# Fitting a minibinder to a helix and loop of a DUF1421 protein

How does a binder grip a surface where polar and oily groups lie side by side? Covering a hydrophobic side chain is usually favorable, but covering a hydroxyl or an amide strips away water, a cost that a new hydrogen bond may or may not repay. The target here, a DUF1421 domain-containing protein from Gonium pectorale, poses this problem along a threonine-rich stretch of helix and a nearby loop.

Target sequence: MQQQFTGVTEQFTAVKEQLTGNTQQLATMQHQVTAVQEQLTGNTQQLATMQQQVTAVQEQLTCNTQQLTTVLVNLVPYRAASARAHNASAPSDETPLLEVPIELAQGFGQVPANFPKNRAALKSMDIQTLSQLLQDYGIVPGPTVDVCIMQLAHHIALNMPR

The binder is a helical miniprotein of 92 residues, starting from this sequence: SAKKQLLKMIEKNVNELIEAMAEGKVTDMRGVEYYLAKIYVQGKLFGLSDEALKALFKKIRALVREAGPDELEKLREELLAEVEKFLNEVMN

This is the structural model for those sequences.
Amino acid sequence: MQQQFTGVTEQFTAVKEQLTGNTQQLATMQHQVTAVQEQLTGNTQQLATMQQQVTAVQEQLTCNTQQLTTVLVNLVPYRAASARAHNASAPSDETPLLEVPIELAQGFGQVPANFPKNRAALKSMDIQTLSQLLQDYGIVPGPTVDVCIMQLAHHIALNMPR
Amino acid sequence: SAKKQLLKMIEKNVNELIEAMAEGKVTDMRGVEYYLAKIYVQGKLFGLSDEALKALFKKIRALVREAGPDELEKLREELLAEVEKFLNEVMN
């Protein structure tokens, strides 16, 4: 009978010690959960700030692109006029021509791939290449090589001595 | 997103075109082509093909030619819808 009471008392003591240990462990875990929650709050605030910064950069990029587009669109006519003025005074068939950019919306600001380097190159150009160049500039090609040469020369302001 | 950014830029060009038409600053297709050139430059910067932009410009020109002088707000709505539809078709 006393031996049974002693064994039961020892079991109660062991359970109490385990409960104390478990309570301390739960308190530690609660502290850790609170720390994680605080870190998550901080991370969420940092992400919100980063999203605002990305939005600001995107808006600045949009604004800069719109400004650059307006500059490019306004400069192309001056490039074309400058190139035409140079080409109009070309003294020989070997004088390098300045490239005349496209002023139509389609292909705007670009130079056709086969733009003639000089008057000699234009004079020797085949009808297929001439027709493609004229179409790139929005000009309906004429029926012959000679007409297409004159159409292109007129467009790029290249003088064609007799 | 790239699509949303480009849409915003092109919508600005459409709105500026309509305002210029309403103020009498754009009276013919040459004035319209100035705004199409801006759209071309912007579209090329975002990787759109010449073929896609050509198709868009054909639709824009047709809508502008059909609009009467008292139909500018209808034209604005049609152009904005066409641009949004176009970008949805050619971009993710």
């Amino acid at each position: 009978m006393q031996q049974q009471f002693t064994g039961v008392t020892e079991q109660f003591t062991a359970v109490k010690e385990q409960l104390t240990g478990n309570t301390q462990q739960l308190a530690t875990m609660q502290h850790q959960v609170t720390a994680v929650q605080e870190q998550l709050t901080g991370n969420t605030q940092q992400l919100a700030t980063m999203q605002q910064q990305v939005t600001a950069v995107q808006e600045q990029l949009t604004c800069n692109t719109q400004q650059l587009t307006t500059v490019l669109v306004n400069l192309v006519p001056y490039r074309a006029a400058s190139a035409r003025a140079h080409n109009a005074s070309a003294p020989s068939d070997e004088t390098p021509l300045l490239e005349v950019p496209i002023e139509l919306a389609q292909g705007f600001g670009q130079v056709p791939a086969n733009f003639p380097k000089n008057r000699a190159a234009l004079k020797s150009m085949d009808i297929q290449t001439l027709s493609q160049l004229l179409q790139d500039y929005g000009i309906v090609p004429g029926p012959t090589v000679d007409v297409c040469i004159m159409q292109l020369a007129h467009h790029i302001a290249l003088n064609m001595p007799r | 997103s790239a699509k949303k950014q480009l849409l915003k830029m092109i919508e600005k060009n459409v709105n500026e075109l309509i305002e210029a038409m309403a103020e009498g600053k754009v009276t013919d297709m040459r004035g319209v082509e100035y705004y199409l050139a801006k759209i071309y430059v912007q579209g090329k910067l975002f990787g759109l093909s010449d073929e896609a932009l050509k198709a868009l410009f054909k639709k824009i020109r047709a809508l502008v030619r059909e609009a009467g002088p008292d139909e500018l707000e209808k034209l604005r709505e049609e152009l904005l819808a066409e641009v949004e539809k176009f970008l949805n078709e050619v971009m993710n």

All structures and binding outcomes described here are computational estimates, and none has been measured.

In the starting model, binder helix 1 lies against target T62, T65 and Q66. Helix 2 reaches from target T69, V73 and N74 across to the target loop, which runs from A105 to Q110, and helix 3 also meets that loop. Each mutant is compared with the parent sequence, meaning the best design so far. Replacements are always in the binder.

## The central helix and the outlying helix 4

What happens when E77Q removes a negative charge from helix 4?

Result: Predicted affinity is essentially unchanged, and E77 stays. Neither glutamate nor glutamine keeps in contact with the target, which probably explains the indifference. Elsewhere, binder K12 loses its hydrogen bond to target Q66 at no evident cost.

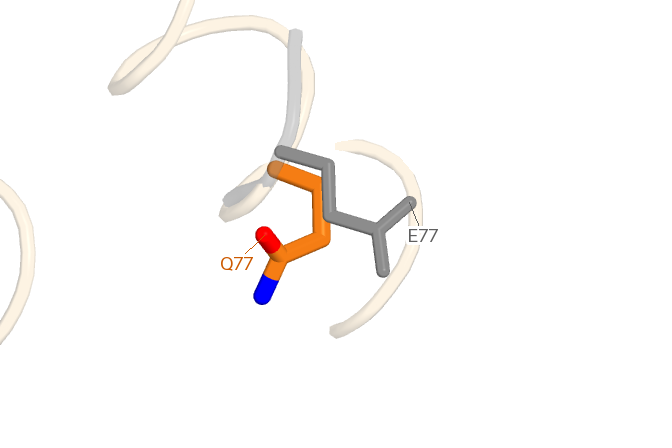
E77Q is shown with the old side chain in gray and the new one in orange; target residues, blue in the close-ups, are too distant to appear here. Each close-up shows one of several predicted models, with close polar atoms joined by dashes; the text goes by what most predictions agree on, which may be fewer bonds.

How does Q42T, a shorter, branched side chain on helix 2, compare?

Result: The mutant is predicted to bind about as well as the parent sequence and is not kept. Glutamine rests against target T69, whereas threonine only grazes it, suggesting that the glutamine's packing contributes little.

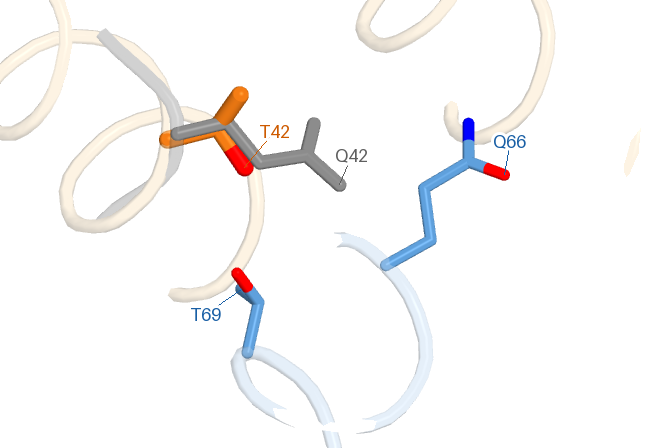
Q42T is shown with target Q66 and T69.

What does E33Y do by exchanging an acid on helix 2 for an aromatic ring?

Result: Predicted affinity decreases sharply. The glutamate just brushes target A105, and the tyrosine mutant cannot be placed reliably on the target. The ring may be too bulky for this spot, but there are no dependable contacts to confirm that.

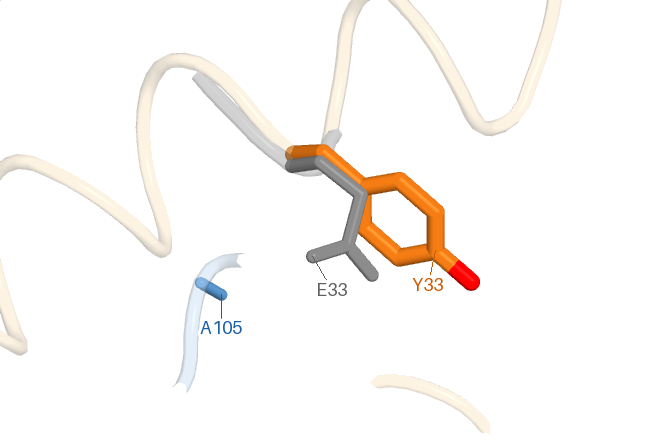
E33Y appears beside target A105.

What follows if Y34F removes the hydroxyl from the next residue?

Result: This mutant is a poorer predicted binder. Tyrosine lies against target V73 and hydrogen-bonds to target N74. Phenylalanine cannot form that bond, which may contribute, although the mutant's modelled pose is too uncertain to establish a cause.

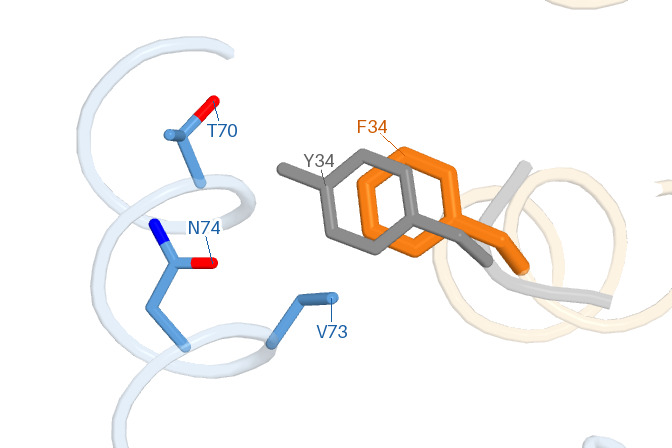
Y34F is drawn with target T70, V73 and N74.

And if Y34L exchanges the whole ring for leucine?

Result: Predicted binding stays about level, and tyrosine is retained. Leucine makes no lasting target contact, and binder A37 also loses its packing with target V73. These contacts do not explain why leucine is tolerated when phenylalanine is not.

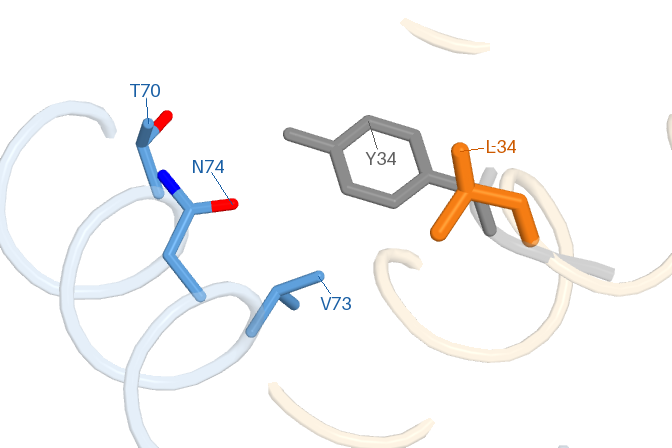
Y34L is drawn with target T70, V73 and N74.

What if Q42N keeps the amide at position 42 but shortens it by one carbon?

Result: Predicted affinity increases, and Q42N enters the parent sequence. Asparagine preserves the packing against target T69 and adds hydrogen bonds to target Q66 and T69. Target Q66 also gains a backbone hydrogen bond with binder M9 while losing its bond to binder K12. Since threonine brings no gain, shortness alone seems insufficient; the shorter amide probably sits at a good distance from these polar partners.

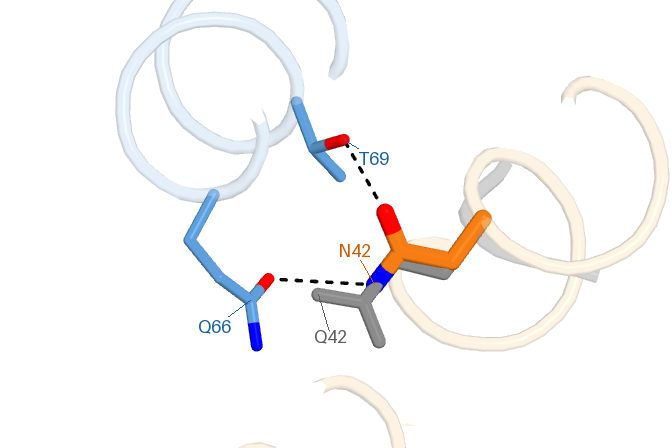
Q42N is shown alongside target Q66 and T69.

How does the new parent sequence respond to K8R on helix 1 together with N42K?

Result: The pair is computed to be strongly unfavorable. Position 8 has no persistent target contact with either side chain. Lysine at 42 lies against target Q66 and T69 without asparagine's hydrogen bonds. Binder M9 also parts from target Q66, and binder K38 loses packing with target T70, though binder Q5 gains a hydrogen bond to the backbone of target Q58. Trading a bonded amide for a charge is the likelier cause, but neither replacement is tested alone.

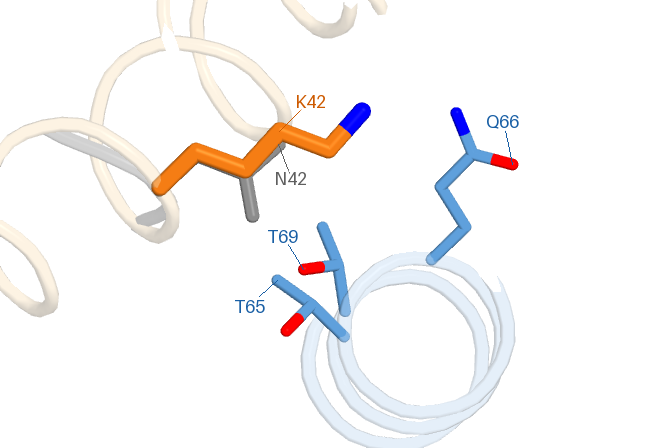
N42K is shown with target T65, Q66 and T69.

What comes of L36V, a smaller hydrophobic residue in helix 2?

Result: The mutant is predicted to bind worse. Valine packs against target A105, which leucine only skims, but binder Y40 loses contact with target Q106. Valine branches close to the backbone and suits helices less well, so it may shift how helix 2 meets the loop.

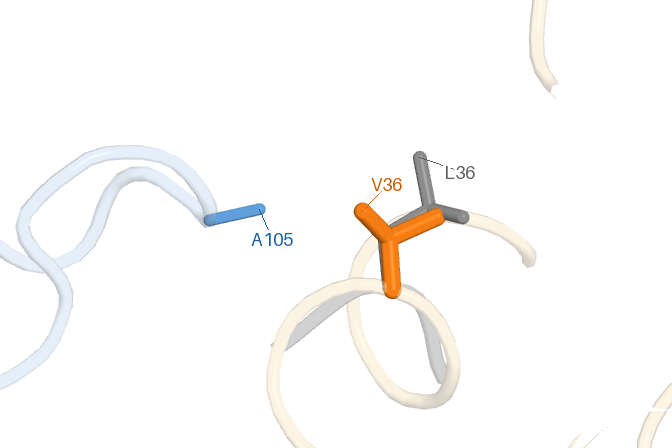
L36V appears next to target A105.

How does Y34L fare now that the parent sequence carries N42?

Result: Predicted affinity decreases. Leucine again gives up tyrosine's packing with target V73 and its hydrogen bond to target N74. The same local loss is tolerated in the starting design, so the value of these contacts appears to depend on the rest of the interface.

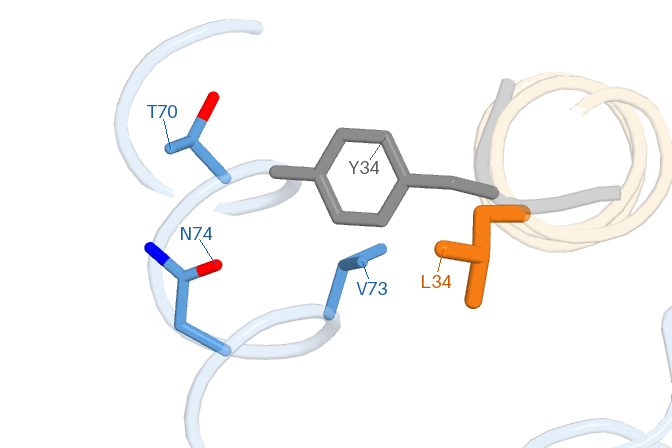
Y34L is shown near target T70, V73 and N74.

## Where helices 1, 2 and 3 meet the target

What is the effect of enlarging two hydrophobic residues, with M9F on helix 1 and A37V on helix 2?

Result: The combination is computed to be unfavorable. Phenylalanine covers target T62, T65 and Q66 as methionine does, without the backbone hydrogen bond to Q66. Valine keeps alanine's contacts with target V73 and F108 and adds A105. Other packing appears, including binder L45 against target L68, but binder Y34 loses its bond to target N74, and binder K38 its packing with target T69 and T70. The added bulk may displace helix 2, though the two replacements cannot be judged separately.

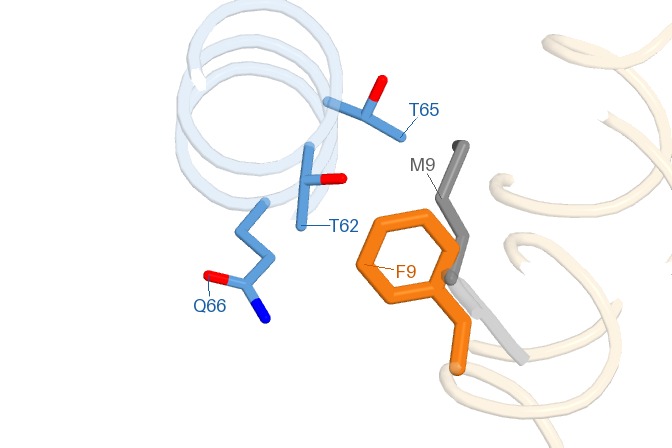
M9F is drawn with target T62, T65 and Q66.

What about two arginines, K44R on helix 2 and F57R on helix 3?

Result: This is a much poorer predicted binder. In the parent sequence, K44 lightly touches target Q110 and F57 rests on target A105. The mutant yields no trustworthy pose. Putting a charge against an alanine methyl group is a plausible problem, but K44R could also contribute.

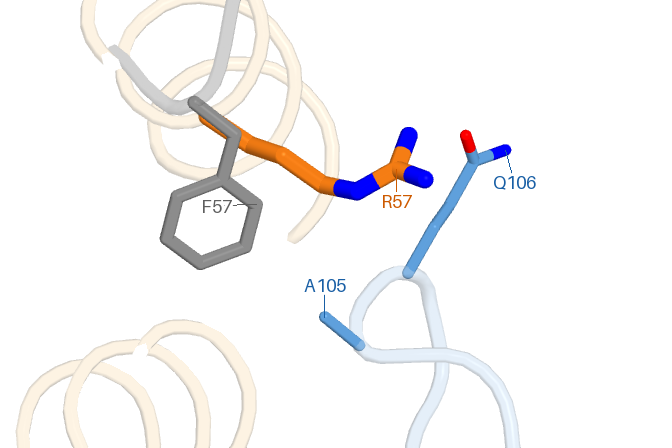
F57R is shown with target A105 and Q106.

How does K38N, a short amide in place of a long lysine on helix 2, affect binding?

Result: The mutant is predicted to bind worse. Lysine stretches across target T69, T70 and V73 and hydrogen-bonds to T70, while asparagine scarcely reaches them. Length probably matters here, as lysine offers both a hydrocarbon stem for methyl groups and an amine for a hydroxyl.

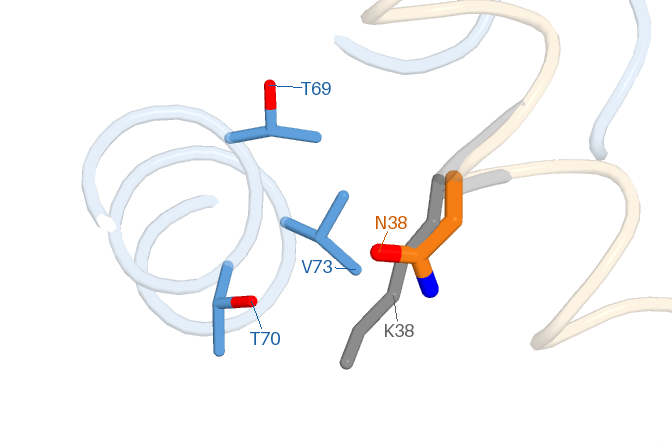
K38N appears with target T69, T70 and V73.

What happens when M9L puts leucine on helix 1?

Result: The replacement is computed to be favorable and joins Q42N in the parent sequence. Leucine contacts target T62, T65 and Q66 just as methionine does, and the backbone hydrogen bond to Q66 disappears. The contacts alone do not explain the gain. A compact, less flexible side chain may settle more easily against the threonine methyl groups.

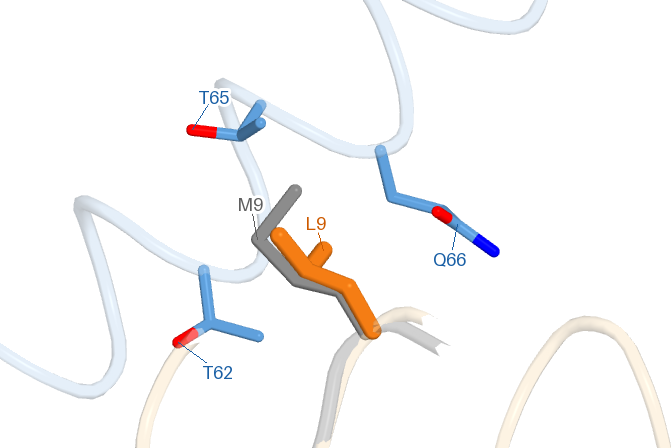
M9L is shown against target T62, T65 and Q66.

## The target loop and the edges of the helical patch

What changes when Y40F takes a hydroxyl off helix 2?

Result: Predicted affinity holds about steady, and the parent sequence keeps tyrosine. Both rings lie along target A105, Q106, G107, F108 and Q110, but only tyrosine hydrogen-bonds to Q110. The ring therefore seems to do most of the work.

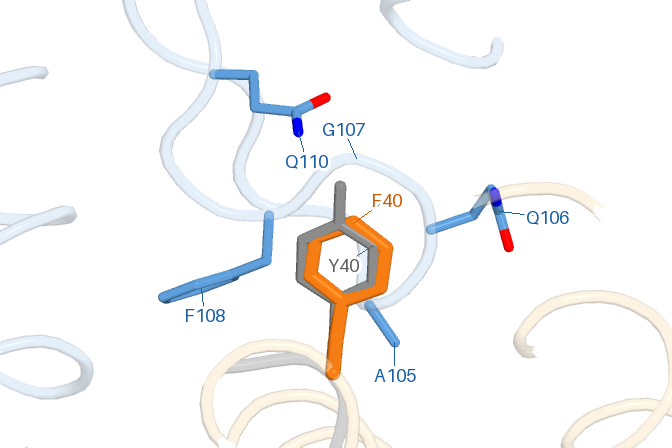
Y40F is drawn with target A105, Q106, G107, F108 and Q110.

How do N13F on helix 1 and D50G on helix 3 perform together?

Result: Predicted affinity decreases greatly. Position 13 goes from brushing target Q66 to packing against target T69, while binder V41 and N42 lose their packing there. Binder positions 50 and 54 both lose backbone hydrogen bonds with target Q106. New bonds from binder E16 to target Q66 and from binder E33 to the backbone of target A105 do not compensate. The ring may crowd helix 2, or glycine may loosen helix 3; this mutant cannot distinguish the two.

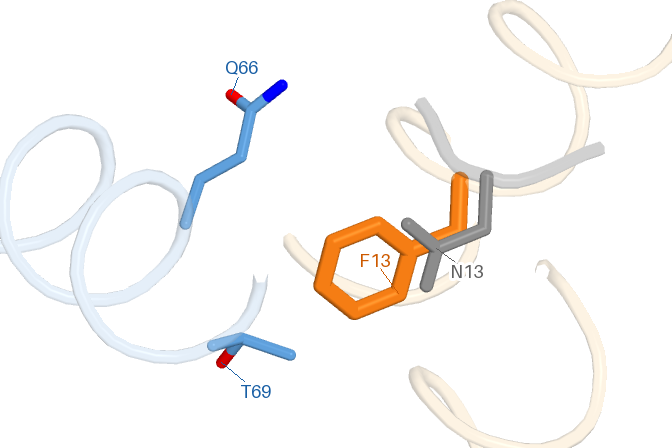
N13F is shown with target Q66 and T69.

What if Y40F is paired with L45M, further along helix 2?

Result: The double mutant is a better predicted binder, and both replacements are carried forward. Phenylalanine again keeps the loop packing without the bond to target Q110. Leucine at 45 only skims target T65 and T69, whereas methionine packs against target L68. Because Y40F alone is neutral in the same parent sequence, the gain probably comes from methionine reaching this hydrophobic partner, though it might depend on F40.

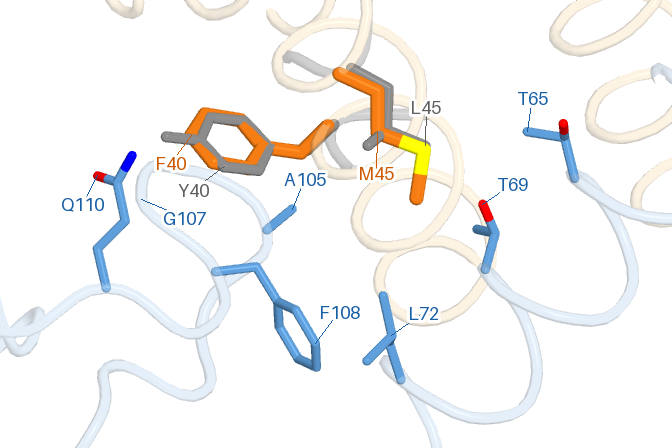
Y40F and L45M appear with target T65, T69, L72, A105, G107, F108 and Q110.

What does Q5V, a hydrophobic replacement near the start of helix 1, bring?

Result: It is computed to be unfavorable, so Q5 stays. Glutamine has only glancing contact with target Q58, L61 and T62, while valine packs against Q58 and L61. Target Q66 meanwhile loses hydrogen bonds to binder N13 and N42 and gains one to binder K12. Helix 1 may sit differently, but the cause of the decline is unclear.

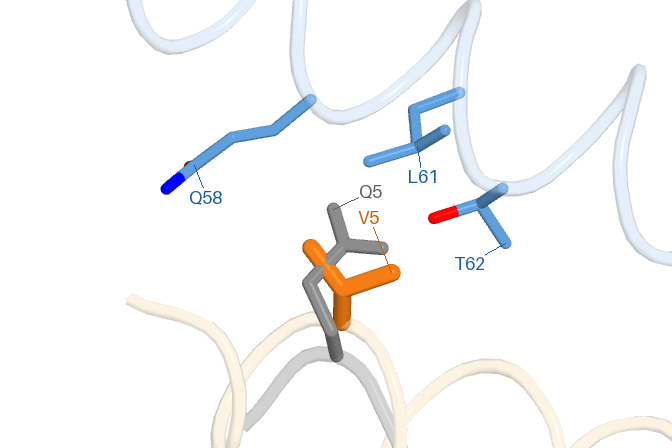
Q5V is drawn with target Q58, L61 and T62.

What is the outcome of K12H on helix 1 combined with E33D on helix 2?

Result: Predicted affinity increases, and both replacements are kept. Histidine rests on target Q66 as lysine does, and aspartate packs against target A105, which glutamate only grazes. A short side chain may fit better beside the loop, consistent with E33Y, but neither replacement can be credited alone. Binder F40 loses contact with target A105, and binder N13 and N42 lose their hydrogen bonds to target Q66, so those bonds appear dispensable.

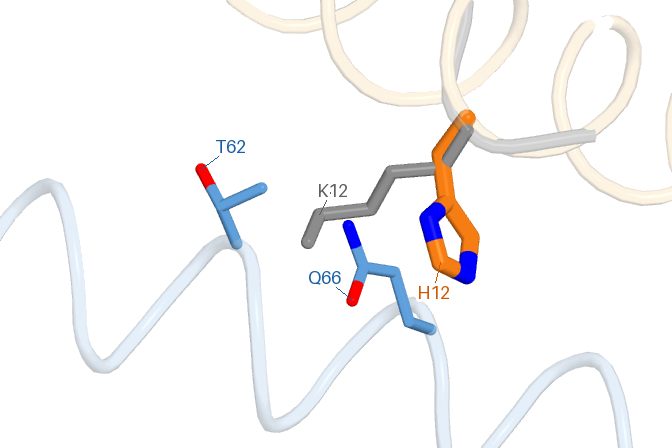
K12H is shown with target T62 and Q66.

## The interface as a whole

The best design carries M9L, K12H, E33D, Y40F, Q42N and L45M. It is predicted to bind far better than the starting design, and its interface is modelled with confidence.

Final sequence: SAKKQLLKLIEHNVNELIEAMAEGKVTDMRGVDYYLAKIFVNGKMFGLSDEALKALFKKIRALVREAGPDELEKLREELLAEVEKFLNEVMN

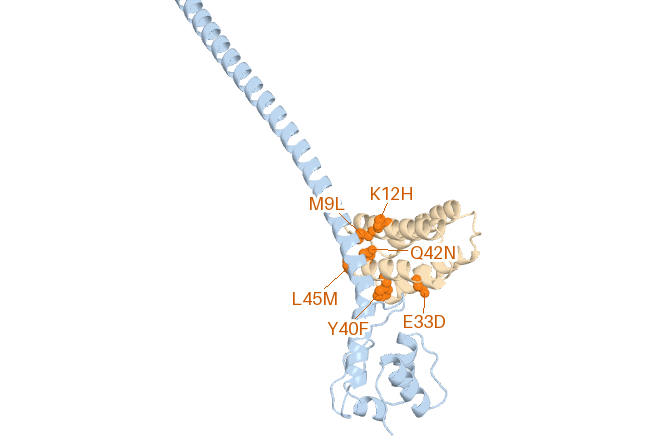
The final complex shows the target in pale blue and the binder in pale orange, with side chains that differ from the start as orange spheres.

Along the target helix, the predictions favor side chains of well-matched reach, mostly on binder helix 2. These are a short amide at 42 to hydrogen-bond with target T69, a long lysine at 38 across target T69, T70 and V73, and a flexible methionine at 45 for target L68. Tyrosine is preferred at 34, facing target V73 and N74, at least once N42 is present. Small binder residues A37 and V41 complete this face, while helix 1 offers leucine at 9 to target T65 and histidine at 12 to target Q66.

At the target loop, the predictions favor keeping an aromatic ring at binder position 40, with its hydroxyl optional. The best model also places binder D33 and F57 against target A105 and retains the backbone hydrogen bonds between binder D50 and K54 and target Q106.

The predictions disfavor tyrosine at binder position 33, phenylalanine at 34, asparagine at 38, and valine at 5 or 36. With less certainty, since they appear only in pairs, they also argue against positive charge at 42 or 57, rings at 9 or 13, extra bulk at 37 and glycine at 50. Added packing is not enough on this target: several mutants gain it while disturbing existing contacts and are predicted to bind worse.